Designing a minibinder against the ATP synthase delta/epsilon chain

The target is the beta-sandwich domain of the ATP synthase delta/epsilon chain from Eubacterium pyruvativorans.

Target sequence: MAQKVKLEIMTPRELLYRDEVDSVSVKTVSGSEGFMAGHTWALKLLPEQGGVTIRNGKNTRKARLRGGCLYVRDDIIILCDEAEWVS

Starting minibinder: SEEYEEAYRNGGYYEYAKMFINMKIERARHQASKEPEKAGSKTYVTTLRGFSLEDVERVAKELEKEDGRLRLSARQDPNDPDIVILSIKFLPN

In silico complex, binder last:
Amino acid sequence: MAQKVKLEIMTPRELLYRDEVDSVSVKTVSGSEGFMAGHTWALKLLPEQGGVTIRNGKNTRKARLRGGCLYVRDDIIILCDEAEWVS
Amino acid sequence: SEEYEEAYRNGGYYEYAKMFINMKIERARHQASKEPEKAGSKTYVTTLRGFSLEDVERVAKELEKEDGRLRLSARQDPNDPDIVILSIKFLPN
């Protein structure tokens, strides 16, 4: 059983998301990439028209993200200029 | 936004601003890495929404002390009081 990873998504106005999840798929400037527990450390740039898909158990949530950076360390932290839930 | 309010109350607003300013600097470093012949003379301009000019200036001074090749200046957007314009310059080696 793969371990969960903590994900935080922040904008200047709010903490949009904080939970432990199975995986995170993020549109970066280099393309779409998936991350889960045990991923090597990384820094990725987010495009002005991007998004994230969050998988946790049977649940899938999606948000649009505008700009920012994705920091992958022990935790996954997304800092973006704006974010809004799609589903 | 309860987490945002709690961070603010506990004196974490400065750290929150620092996170976003560092994020803008990281994006500028990426741009600079693509144009090394211009990077030392170019000013990278970006915006920060939702932070006061005072807080941005305070963070900028701290970051300049931590990195002597980093120059930061900030000014209020004259057309939008919610926007601070941040200018980023990477001094050459």

All structures and outcomes here are computed predictions, and none has been tested in an experiment.

The first trial is E26H, in the binder's second helix, where the glutamate rests against target L43. Predicted binding improves. The histidine keeps that contact and also reaches target Y71, packing against it and forming a hydrogen bond, which probably explains the gain. Elsewhere, binder R27 picks up target L45, and binder D82 forms a salt bridge with target R13. This design becomes the baseline.

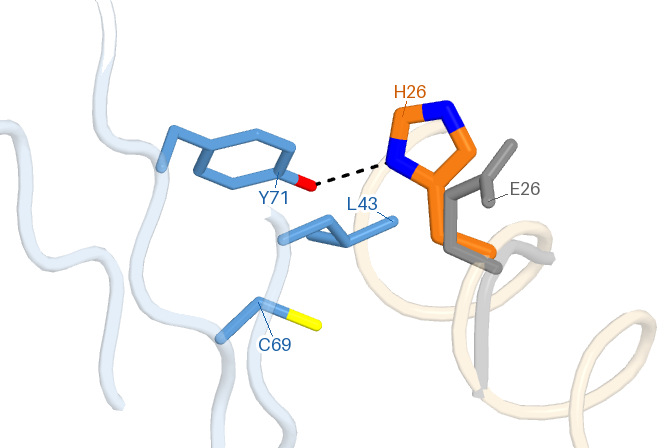
E26H beside target L43, C69 and Y71, with the old side chain in gray, the new one in orange and target residues in blue. Here and below, any dashes link polar atoms that lie close in one sampled model; a bond that most other predictions lack is treated as absent in the text.

Next comes Y16R+K24E+R49K. Binder Y16 lies against target M10, T11 and P12 and hydrogen bonds to the backbone of E14. Binder K24 forms a salt bridge with target D81, while R49, on the binder's first strand, sits near the like-charged target R13. The model suggests that the trio greatly loosens binding, and it finds no reliable bound arrangement. Putting a negative charge opposite D81 is a plausible cause, though its effect is not isolated.

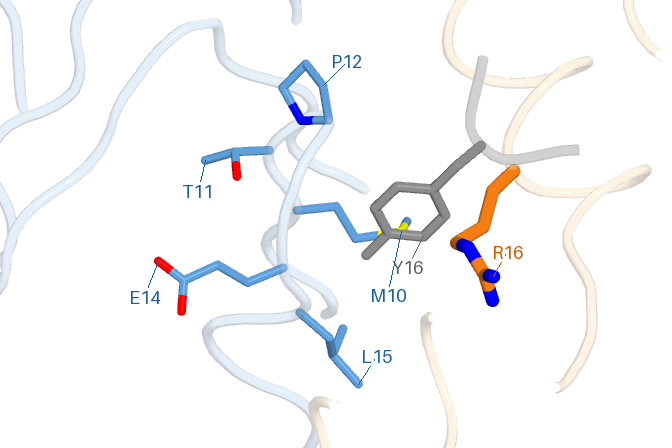
Y16R with target M10, T11, P12, E14 and L15.

M23V+R27Y changes neighboring turns of the second helix. Binder M23 touches target G68, C69 and L79. Binder R27 lies along target L45, G68 and C69 and hydrogen bonds to the backbone of L46 and G68. Following these substitutions, the binder is predicted to bind far more weakly, with no dependable placement. Valine probably lacks methionine's reach, and tyrosine is unlikely to reproduce arginine's hydrogen bonds.

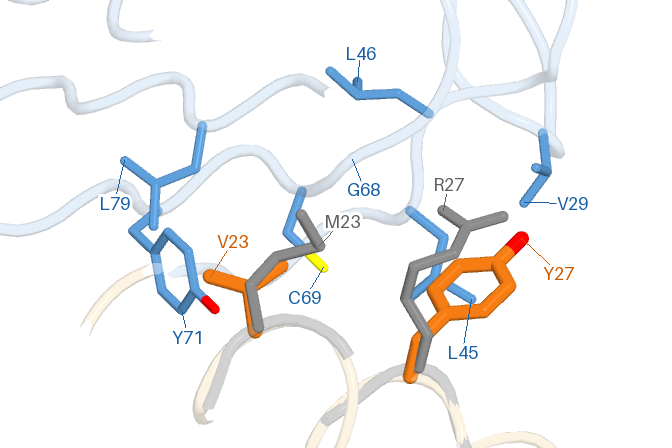
M23V+R27Y, overlaid on the earlier design's pose, near target L45, L46, G68, C69 and L79.

H30Y replaces a histidine farther along that helix, which leans on target L45. Predicted binding is about the same. The tyrosine also meets L45, suggesting that either ring can cover this leucine, while binder Y16 loses touch with target M10. The baseline still carries only E26H.

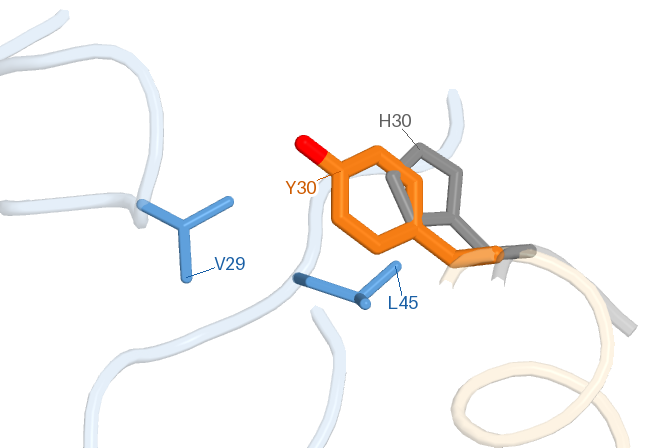
H30Y with target V29 and L45.

In F20V+N22D, the binder's phenylalanine starts out against target M10, T11, P12 and L79, while its asparagine has no lasting partner. The modeled result is much looser binding than the baseline, without a settled pose. A small valine probably cannot cover this largely nonpolar patch, although the new charge at position 22 may contribute.

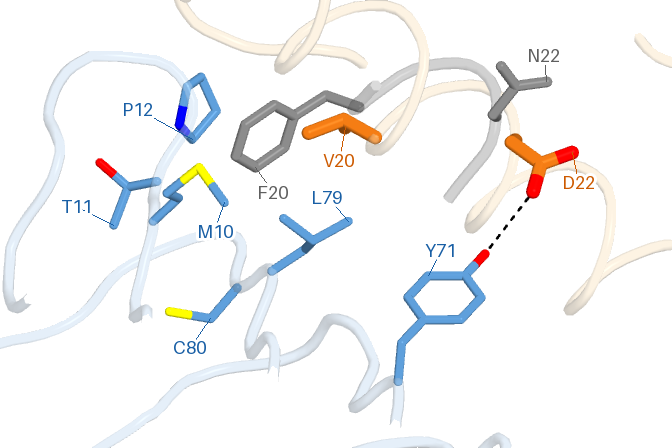
F20V+N22D near target M10, T11, P12, Y71 and L79.

M23L+H26V alters the binder methionine on target G68, C69 and L79 and the histidine on target L43 and Y71. This binder is expected to bind far more weakly, and its position becomes uncertain. Valine's side chain cannot hydrogen bond to Y71, and branched leucine may fit poorly where flexible methionine lies.

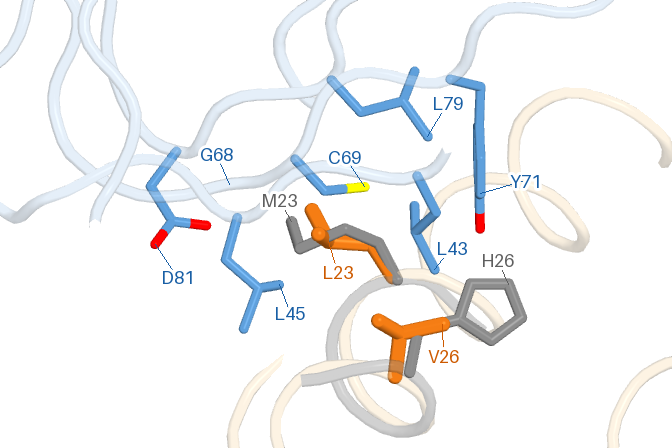
M23L+H26V among target L43, G68, C69, Y71 and L79.

R27K+R49N replaces two binder arginines, one bonded to the target backbone at L46 and G68, the other close to target R13. Predicted binding drops sharply, and no convincing complex emerges. Removing a like charge near R13 seems unlikely to hurt, so suspicion falls on R27K. Lysine keeps the charge but lacks arginine's broad, flat array of hydrogen bond donors.

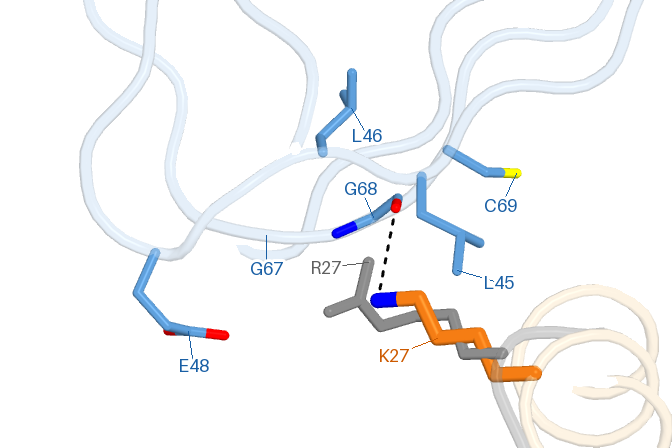
R27K near target L45, L46, E48, G68 and C69.

E2K+Y16R+H30Y combines three binder sites. E2, in the first helix, has no steady contact, Y16 covers target M10 through P12 and bonds to the E14 backbone, and H30 touches target L45. The modeled complex suggests tighter binding. R16 only grazes target P12, K2 stays unpartnered and Y30 remains on L45. However, binder Y8 now packs against target R13 and E14 and hydrogen bonds to the backbone of T11. One tyrosine may be taking over from another, though no single substitution can claim the gain. All three join the baseline.

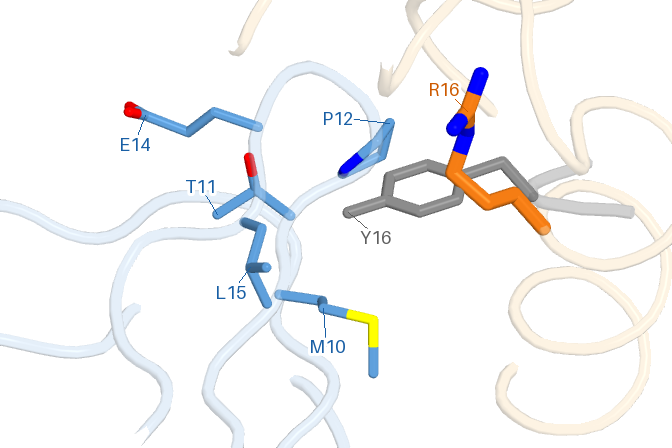
Y16R beside target M10, T11, P12, E14 and L15.

I21V+I83V trims two isoleucines, in the binder's second helix and third strand, neither in steady contact with the target. Afterward, the binder is predicted to bind more strongly. Neither valine gains a partner, and binder Y8 loses its packing against target R13, so the contacts do not explain the result. Both valines are carried forward.

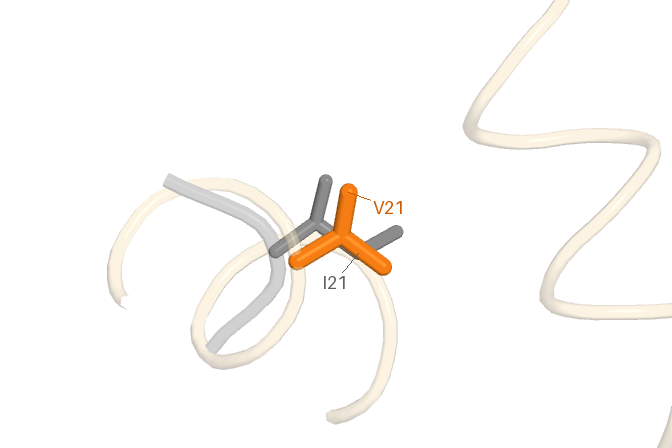
I21V, with no target residue close enough to draw.

K24A+Y30L+I85N changes the binder lysine paired with target D81, the ring on target L45 and a third-strand isoleucine with no regular target contact. Computed binding is greatly reduced, leaving no trustworthy pose. The lost salt bridge is a suspect, as it is with K24E, but losing the ring or disturbing the binder's fold with a polar asparagine could also matter.

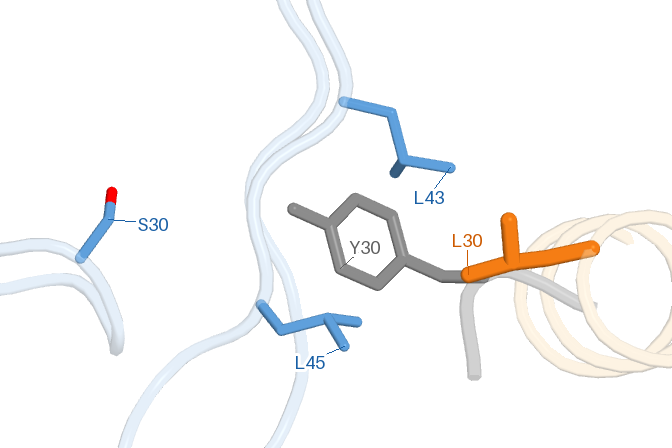
Y30L with target S30, L43 and L45.

R16Q+H26G+R27L spans the second helix. In the current baseline, binder R16 touches target P12 and bonds to its backbone, H26 engages target L43 and Y71, and R27 holds the target backbone at L46 and G68. The model points to much looser binding and cannot place the binder reliably. Glycine and leucine offer no side-chain hydrogen bonds, which likely costs two anchors, and glycine may also weaken the helix.

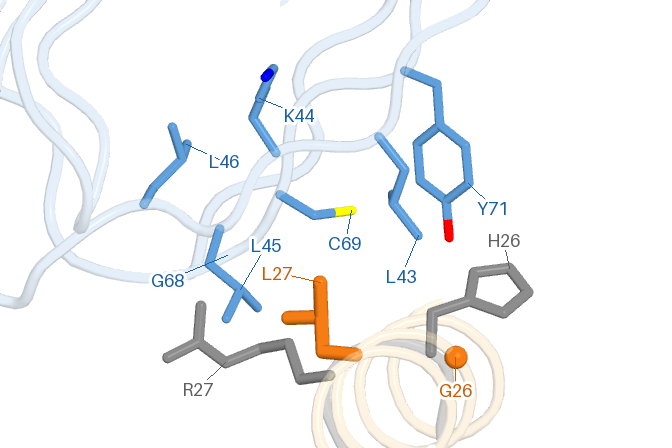
H26G+R27L near target L43, L45, L46, G68 and Y71.

In Y8M+R27Q+R49E, binder Y8 begins against target M10, E14 and L15, bonded to the T11 backbone. Binder R27 has its usual backbone bonds, and R49 just brushes target P12. The variant is predicted to bind far more weakly. M8 makes no stable contact, Q27 only skims the area around target G68, and E49 scarcely reaches target P12 and R13. Binder F20 and Y30 gain contacts with target M10 and V29, respectively, apparently too little to replace the lost packing and hydrogen bonds.

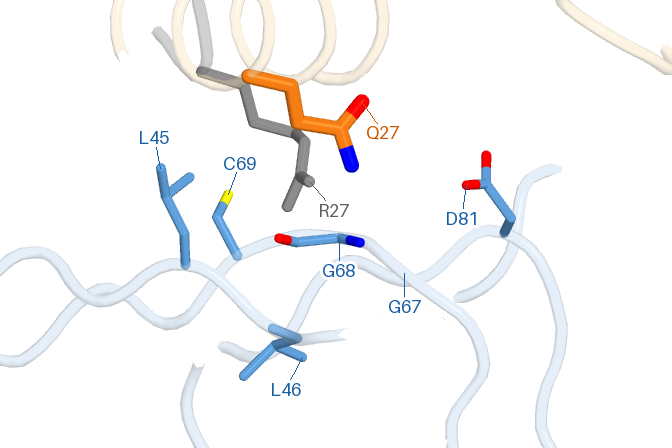
R27Q near target L45, L46, G67, G68 and D81.

S1W+R16T+F20P changes the binder's first residue, which lightly touches target K6 and E8, the arginine on target P12 and the phenylalanine on target T11, P12 and L79. Predicted binding falls steeply, with no clear docking position. Proline is a likely contributor, since it removes the aromatic ring and tends to break helices.

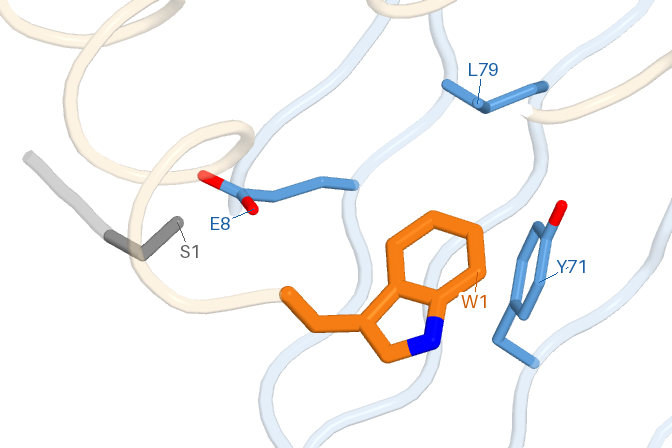
S1W, overlaid on the earlier design's pose, with target E8, Y71 and L79.

R9K+H26M replaces a first-helix arginine near the like-charged target R18 and the histidine bonded to target Y71. The modeled complex indicates much looser binding than the baseline. K9 has no steady partner, and M26 packs against target L43 and Y71 without the hydrogen bond. Binder R27 trades its contact with target L45 for a salt bridge to E48, and binder Y30 gains target V29. Packing alone may be insufficient at position 26, though R9K could share the blame.

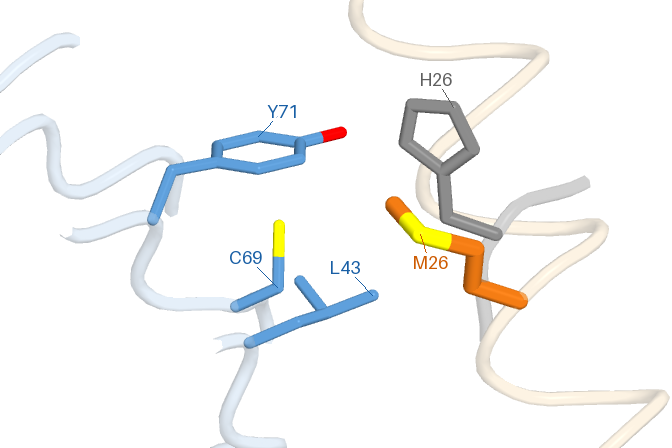
H26M with target L43, C69 and Y71.

Y8L+R9E+Y30G alters the binder tyrosine on target M10, T11, E14 and L15, the arginine near target R18 and the tyrosine on target L45. This binder is expected to bind more weakly. Neither L8 nor E9 holds a contact, so the charge reversal yields no salt bridge with R18, and G30 hardly reaches L45. Losing the two rings probably outweighs any relief from repulsion.

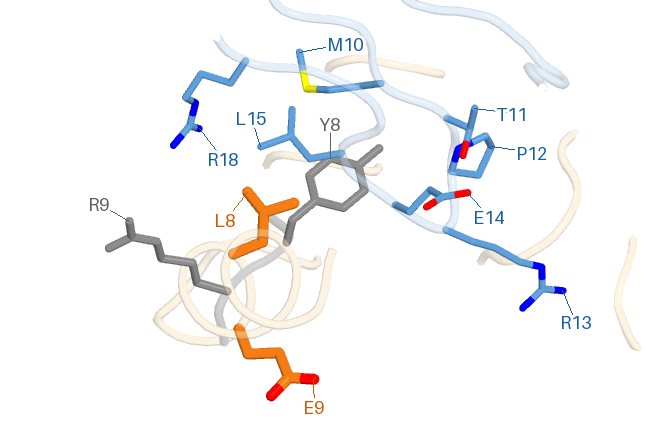
Y8L+R9E near target M10, T11, E14, L15 and R18.

F20L+M23A+H26K changes a stripe of the second helix that runs from target T11 and P12, across L79, G68 and C69, to L43 and Y71. Predicted binding is greatly reduced, and the pose is unresolved. Smaller side chains at binder positions 20 and 23 probably leave nonpolar surface uncovered, while lysine may not match histidine's fit against Y71.

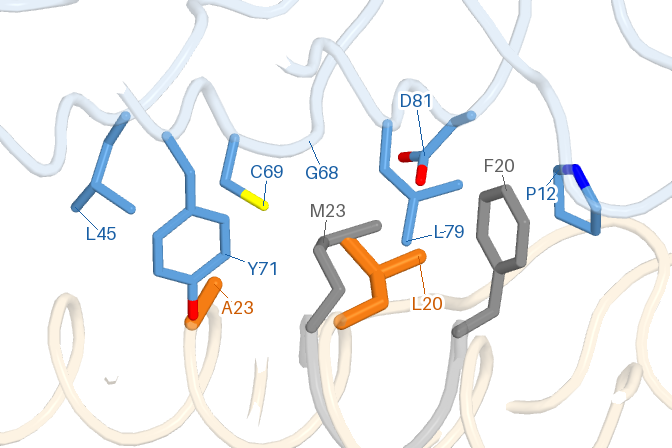
F20L+M23A near target P12, G68, C69, Y71 and L79.

The best design overall carries E2K+Y16R+I21V+E26H+H30Y+I83V. It is predicted to bind far better than the starting design, with a confidently modeled interface.

Final sequence: SKEYEEAYRNGGYYERAKMFVNMKIHRARYQASKEPEKAGSKTYVTTLRGFSLEDVERVAKELEKEDGRLRLSARQDPNDPDVVILSIKFLPN

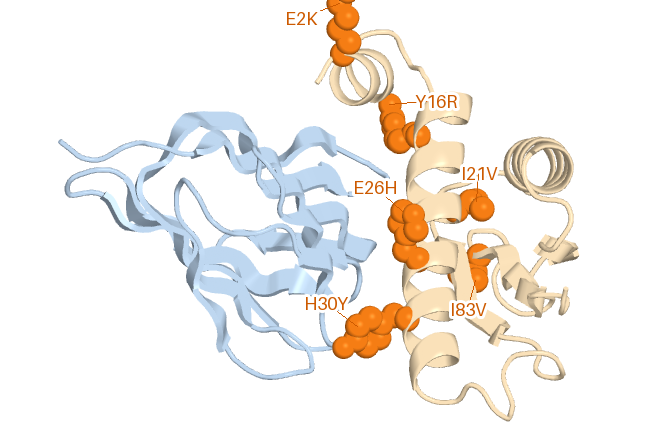
The final complex, with the target in pale blue, the binder in pale orange and side chains that differ from the start as orange spheres.

The predictions favor a binder whose second helix lays large hydrophobic side chains (M19, F20 and M23) across target M10, P12, G68, C69 and L79, with binder F51 also covering P12. Around them, they favor specific polar partners: histidine at 26 for target Y71, arginine at 27 for the target backbone at L46 and G68, and lysine at 24 for target D81. Either histidine or tyrosine at 30 suits target L45.

On the first helix, the favored design uses Y8 to pack against the target and bond to its T11 backbone, an arrangement that appears alongside arginine at binder position 16. Binder Y4 covers target M10 and I77, and binder E5 pairs with target R18, though neither is varied here.

The predictions argue against shrinking the hydrophobic center, putting proline or glycine in the second helix, removing the positive charge opposite D81, or giving up the hydrogen bonds at positions 8, 26 and 27. Even conservative swaps such as M23L and R27K appear in designs with large predicted losses. These cautions all come from combined substitutions, so each residue's share remains an inference.